The target is a putative ModE-family transcriptional regulator from Desulfococcaceae, possibly a single domain of it.

Target sequence: MEKDKPIQWRLRSKIWLEVEGRPVMGEGRMAMLQAIYRHGSIIEASRETGIPYRKMRGAIRDMEKIIGRPLVHAYRGGDDGGGAVLTADALSLIDSFKKFSSDVQKEAGVRL

Starting binder: SKEIRSGGVEFLLEPAEEENEEEVLKWIYDDDVLEELSKREEPIVVEREPNSPALRVTVKAGTSLEEALDIIREFINQ

Predicted structure:
């Protein structure tokens, strides 16, 4: 095709946070943490998201290993299998992701 | 919280709904576009998305978002 025939493009973005160059959290993991926050339970978050419980636990461990700090405190309740709370670091990570996502959306929203 | 300011970004350039898919494919397989795509030493890497009239753009670490978007704009307008 001749030059000066500009294709109209749509731009989609995929982002992730890194710690020391290592990917730690993308949208899937962020949604996982938010579900745990809403339910106070990894099991209930697993049910809502459709992510197997074991995969959620593995993802949490991976993030904690990369960051070097706990993100989820899971504890056993006496009766019904316990609960889970996000640490302050996990909440900060979610906020950082939202901020970065907003920045990317704002910049990418400029006409391309 | 403070050690992460910006992370990795990957863009997917898709033709707008109104565009003709065959014409887009001809554009992305043009020899001039192929030459541009082979410049792997740039701050972004542009690749064809398999089975799609789309382009995948990976932004190298340390590249500002504004710089990456400017390069993308130059690329798609050539």

All structures and binding changes here are computed predictions, not laboratory measurements.

## Trial 1: positions 12, 69 and 73

The binder edits are L to Q at position 12, L to R at 69 and R to E at 73. In the first strand, L12 pairs its backbone with target R12. In the third helix, L69 touches target E107 and A108, and R73 touches target L112.

Predicted binding is down, so the starting design remains the incumbent, the best so far. Q12 keeps the pairing, R69 trades target E107 for L11, and E73 loses steady contact. Disturbed helix packing may be responsible.

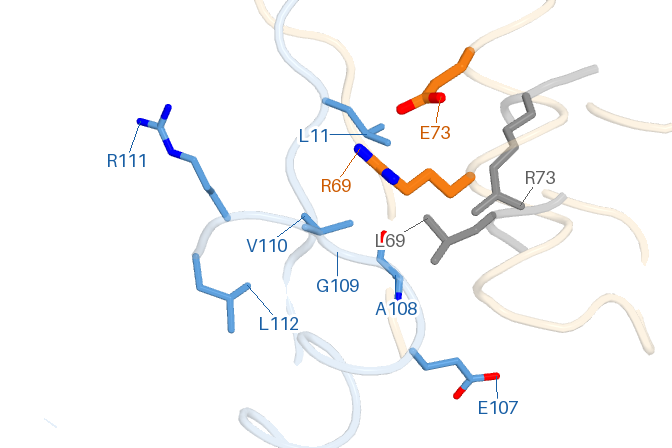
L to R at 69 and R to E at 73 (old gray, new orange), with target L11, E107, A108 and L112 (blue). Throughout, dashed lines are the polar contacts of just the one model drawn; the text follows the consensus of the predictions, so the two can differ.

## Trial 2: positions 13 and 14

The edits are L to V at position 13, which touches target W9 and L11, and E to I at 14, which forms salt bridges with target R10 and R12.

Predicted affinity increases, making this the incumbent. V13 keeps both contacts, and I14 lies against both arginines. β-branched residues favor strands, which may outweigh the lost salt bridges.

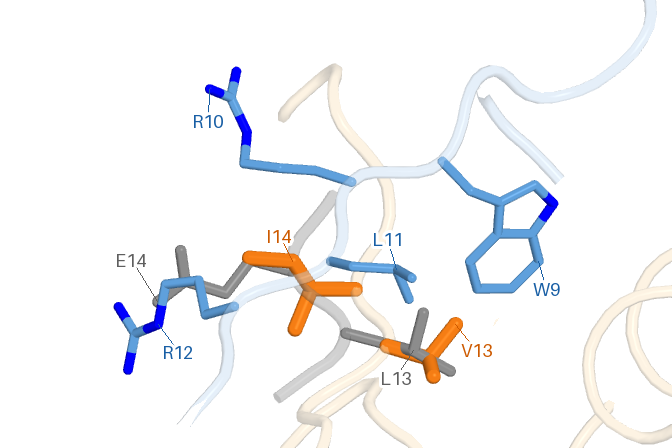
L to V at 13 and E to I at 14, with target W9 through R12.

## Trial 3: positions 5 and 10

We change R to I at position 5 and E to T at 10. R5 hydrogen-bonds to target S92 and S96, while E10 pairs with the backbone of target K14.

After these edits, the binder is predicted to bind about as before, and the incumbent stays. T10 keeps the pairing, I5 meets target L17, and binder E3 and I4 reach target E20, perhaps offsetting the lost bonds.

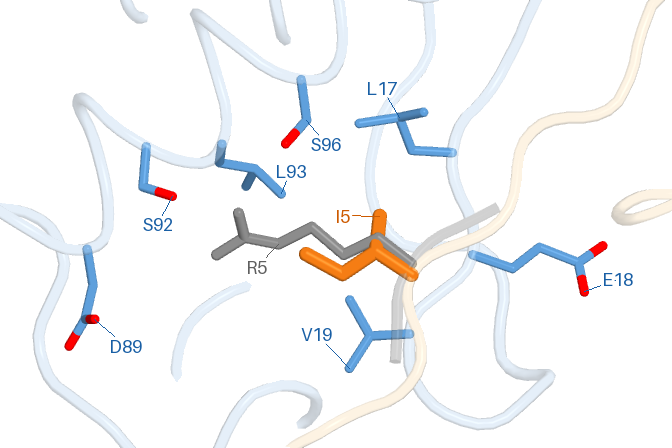
R to I at 5, with target L17, S92 and S96.

## Trial 4: positions 29 and 61

Here we examine Y to F at position 29, which has no steady target contact, and A to P at 61, a loop residue touching target E18.

Predicted binding is enhanced, and both edits carry forward. F29 only grazes target E27 and P61 has no steady contact, but the binder shifts, bringing its W27 onto target K14 and its L34 onto target W16 and P23. This repositioning may explain the gain.

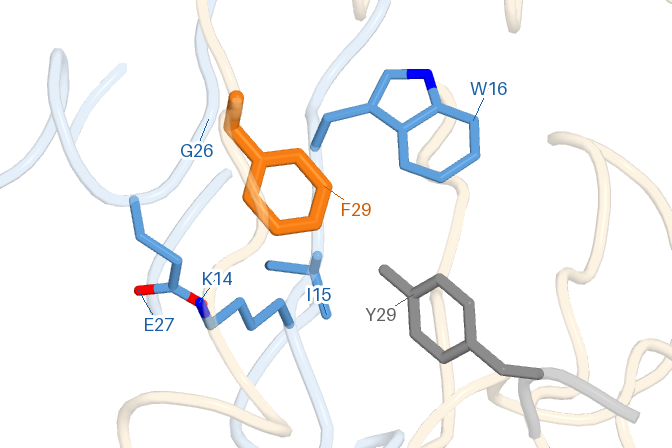
Y to F at 29, with the old binder overlaid on the new pose, near target K14, W16 and E27.

## Trial 5: positions 13 and 73

Take V to L at position 13 and R to K at 73. V13 touches target W9, while R73 rests on target L112, near the like-charged R111.

If you make these edits, predicted binding stays put, and neither is kept. L13 adds target L11 and K73 hydrogen-bonds to the backbone of target R111, without evident benefit.

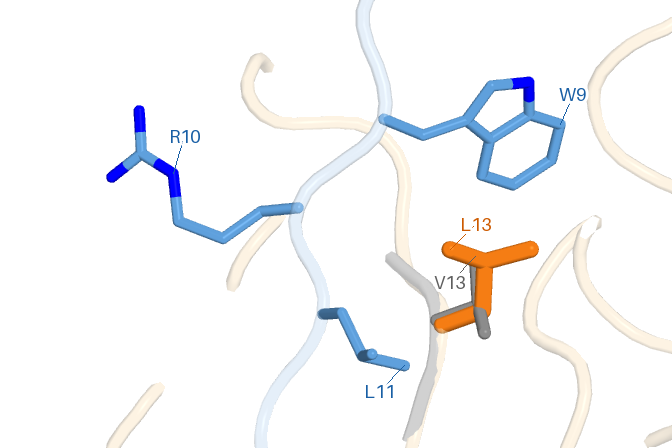
V to L at 13, with target W9, R10 and L11.

## Trial 6: positions 13 and 60

V to L at position 13, against target W9, now accompanies K to L at 60, a loop position without steady target contact.

As for this pair, predicted binding is unaffected, and the incumbent stands. L13 again reaches target L11, while L60 finds no partner. Valine and leucine seem about equally suitable at 13.

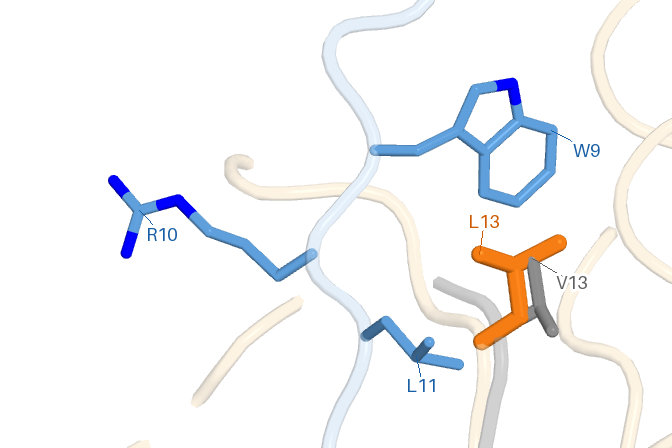
V to L at 13, beside target W9 and L11.

## Trial 7: positions 13, 25 and 73

V to L at position 13 and R to K at 73, touching target W9 and L112 respectively, join L to K at 25, a first-helix residue lying against target R12.

Predicted binding is far down against the incumbent. K25 loses contact, and the binder shifts, giving up packing against target K14 and V104 by its W27 and F11. Only position 25 differs from trial 5, implicating that lysine, plausibly through lost packing and repulsion from the arginine.

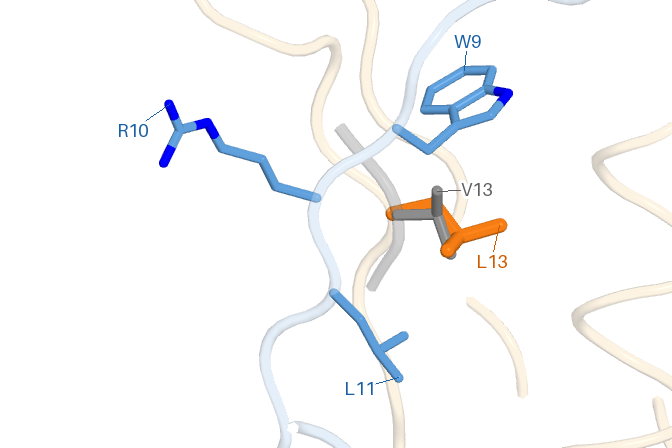
V to L at 13, near target W9 through L11.

## Trial 8: positions 11, 21 and 73

The edits are F to E at position 11, E to D at 21 and R to A at 73. F11 nestles against target L11, S13 and V104, E21 forms salt bridges with target R10 and R12, and R73 touches target L112.

Predicted affinity decreases sharply, and no reliable pose emerges to show new contacts. Placing a charge in F11's largely hydrophobic site is a likely cause, though not an isolated one.

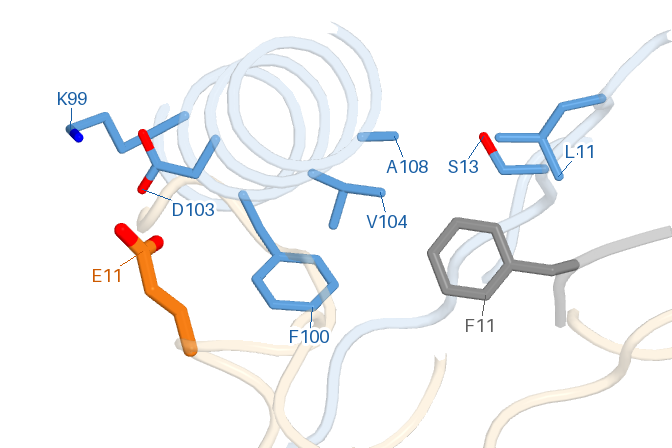
F to E at 11, overlaid on the earlier pose, with target L11, S13 and V104.

## Trial 9: positions 13, 47 and 73

V to L at position 13 and R to K at 73, against target W9 and L112, return with E to K at 47, a second-strand position lacking steady target contact.

After these edits, the binder is predicted to bind tighter and becomes the incumbent. L13 adds target L11, and binder D30 gains a backbone hydrogen bond to target K14. Comparison with trial 5 points to K47, but it has no steady contact to explain the gain.

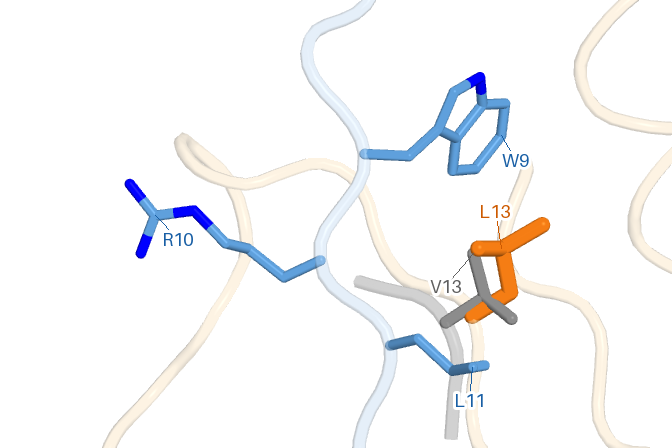
V to L at 13, alongside target W9, R10 and L11.

## Trial 10: positions 73, 75 and 76

Here we examine K to I at position 73, F to L at 75 and I to V at 76. K73 touches target L112, and the other two touch target W9.

Predicted binding is greatly diminished. I73 adds target R111 and V76 retains target W9, but L75 loses it. The smaller side chains probably cover the tryptophan less well.

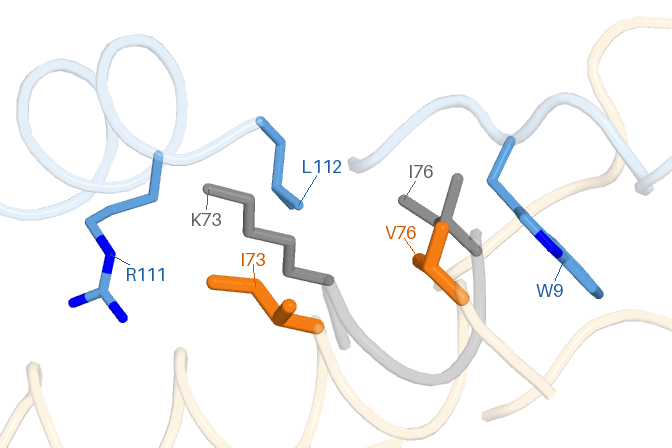
K to I at 73 and I to V at 76, with target W9, R111 and L112.

## Trial 11: positions 1, 4 and 8

Take S to R at position 1, I to F at 4 and G to K at 8. S1 brushes target R69, while I4 and G8 pair with the target backbone at E20 and W16.

If you make these edits, predicted binding goes down steeply. Both pairings survive and K8 forms a salt bridge with target E18, but binder P61 loses the contacts with target W16 and E18 that it has in the incumbent. The lysine may crowd it out.

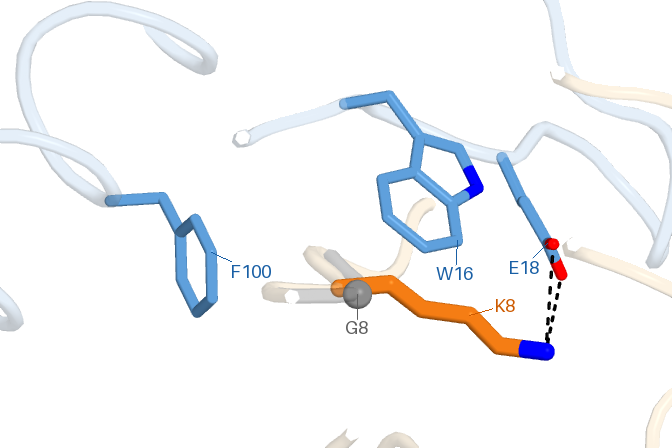
G to K at 8, with target W16, E18 and F100.

## Trial 12: positions 13 and 69

The edits are L to F at position 13, against target W9 and L11, and L to I at 69, against target E107, A108 and R111.

With this pair, predicted binding suffers. F13 adds target R10 and I69 adds target L112, but binder I72 loses target L11. The new shapes may disturb neighboring packing.

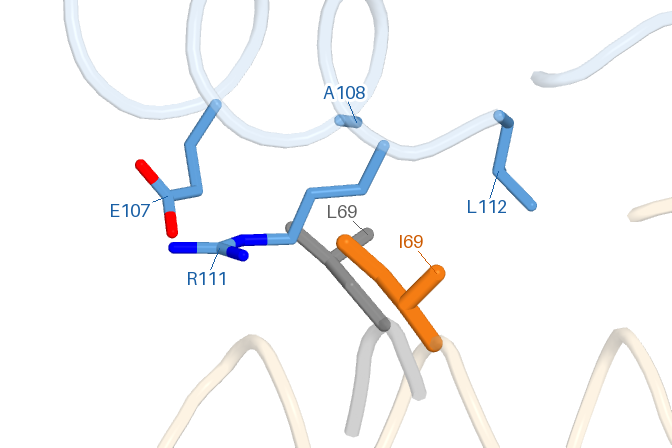
L to I at 69, with target E107, A108, R111 and L112.

## Trial 13: positions 3 and 69

We change E to Q at position 3, which forms a salt bridge with target R69, and L to Q at 69, which touches target E107, A108 and R111.

Predicted binding is down against the incumbent. Q3 loses the bridge, and Q69 retains only target A108, hydrogen-bonding to its backbone. Either lost charge pairing or lost hydrophobic packing could be responsible.

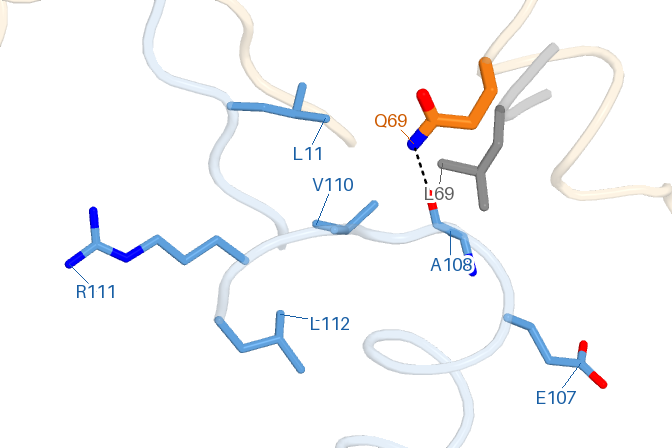
L to Q at 69, with target E107, A108 and R111.

## Trial 14: positions 5 and 29

The edits are R to D at position 5, which hydrogen-bonds to target S92 and S96, and F to G at 29, which now rests on target E27.

Predicted affinity decreases greatly. D5 leaves the serines for target E18 through E20, and G29 only skims target K14. Since trial 3 tolerates losing R5, suspicion falls on the new negative charge or on glycine, which removes packing and can destabilize helices.

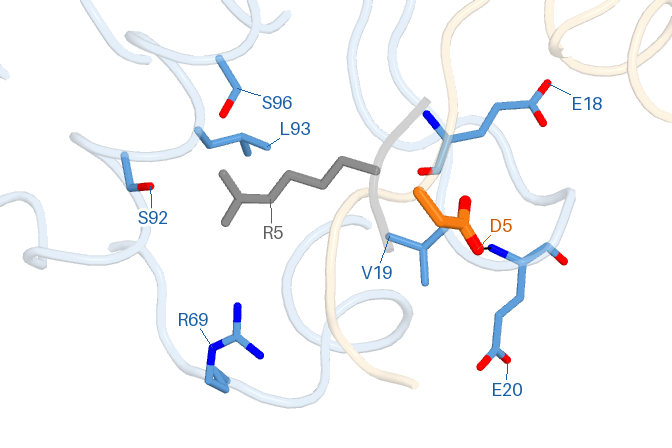
R to D at 5, with target E18 through E20, S92 and S96.

## Trial 15: positions 27, 31 and 59

We change W to F at position 27, D to N at 31 and V to T at 59. W27 spans target R12 through K14, D31 hydrogen-bonds to the backbone of target G28 and R29, and V59 grazes target W16.

After these edits, the binder is expected to bind much more loosely. It shifts, F27 lands on target I7, and N31 and T59 lack steady contacts. Binder W27 and D31 may help anchor the incumbent's pose.

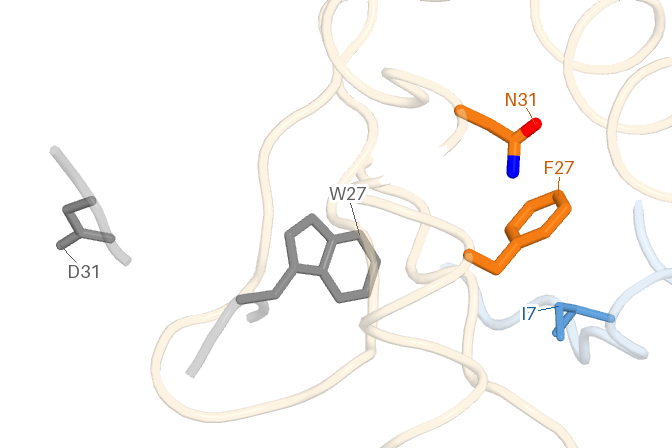
W to F at 27 and D to N at 31, with the old binder overlaid on the new pose, and target I7.

## Trial 16: positions 5, 14 and 38

Here we examine R to V at position 5, I to F at 14 and S to N at 38. R5 bonds to target S92 and S96, I14 pairs with the backbone of target R10, and S38 touches target P23.

Predicted binding is strongly diminished. F14 lies against target R10 and R12, but V5 loses the serines, N38 loses contact and the pose shifts. The added bulk at 14 or 38 may displace the binder.

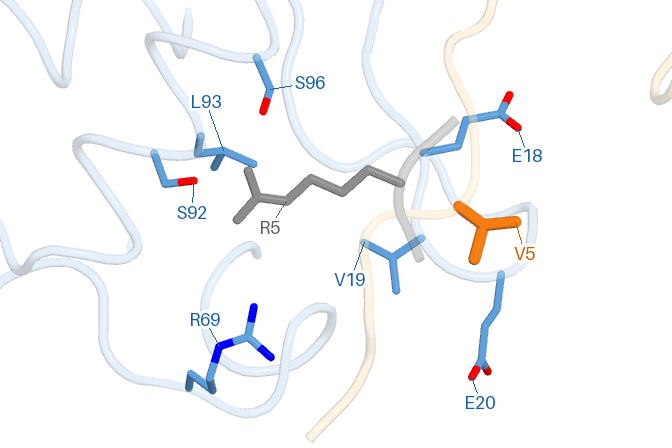
R to V at 5, with target E18, S92 and S96.

## Trial 17: positions 14 and 29

Take I to A at position 14, paired with target R10, and F to Q at 29, resting on target E27.

If you make these edits, predicted binding falls sharply. A14 keeps its backbone pairing, but Q29 has no steady contact. Lost aromatic packing or alanine's weaker strand preference could account for the fall.

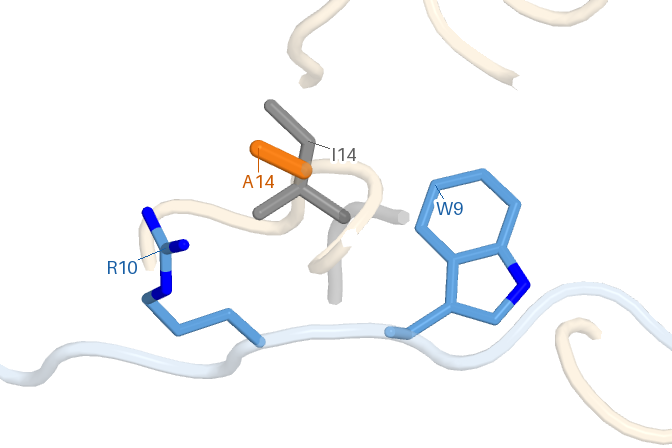
I to A at 14, with target W9 and R10.

## What the target wants

The best design comes from trial 9 and is predicted to bind far better than the start. It carries I14, F29, K47, P61 and K73, with position 13 back to leucine.

Final binder: SKEIRSGGVEFLLIPAEEENEEEVLKWIFDDDVLEELSKREEPIVVKREPNSPALRVTVKPGTSLEEALDIIKEFINQ

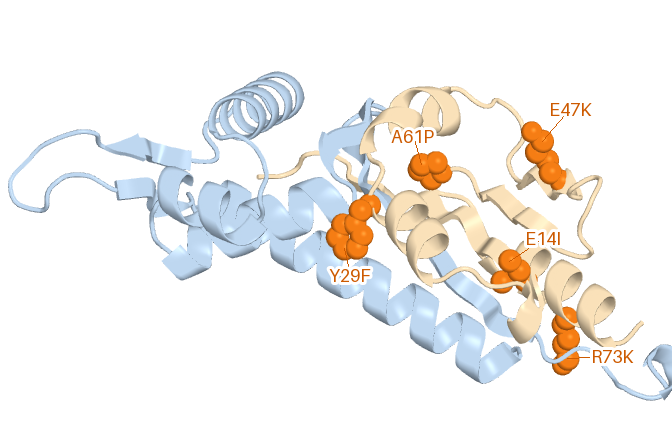
The final complex, with the target pale blue, the binder pale orange and side chains that differ from the start as orange spheres.

The predictions favor a binder strand paired along target R10 through E18, with hydrophobic F11, leucine or valine at 13, isoleucine at 14 and probably glycine at 8. In the third helix they favor leucine at 69 against target E107, A108 and R111, and bulky F75 and I76 over target W9. Aromatic W27 and F29 meet target K14 and E27, while binder E3, R5 and D31 supply polar contacts. Lysine at 47 helps for reasons the contacts leave open.

The predictions most clearly disfavor lysine at 25. More tentatively, because the edits come in groups, they argue against charge at 11, polar residues at 69, and smaller side chains at 27, 29, 75 and 76.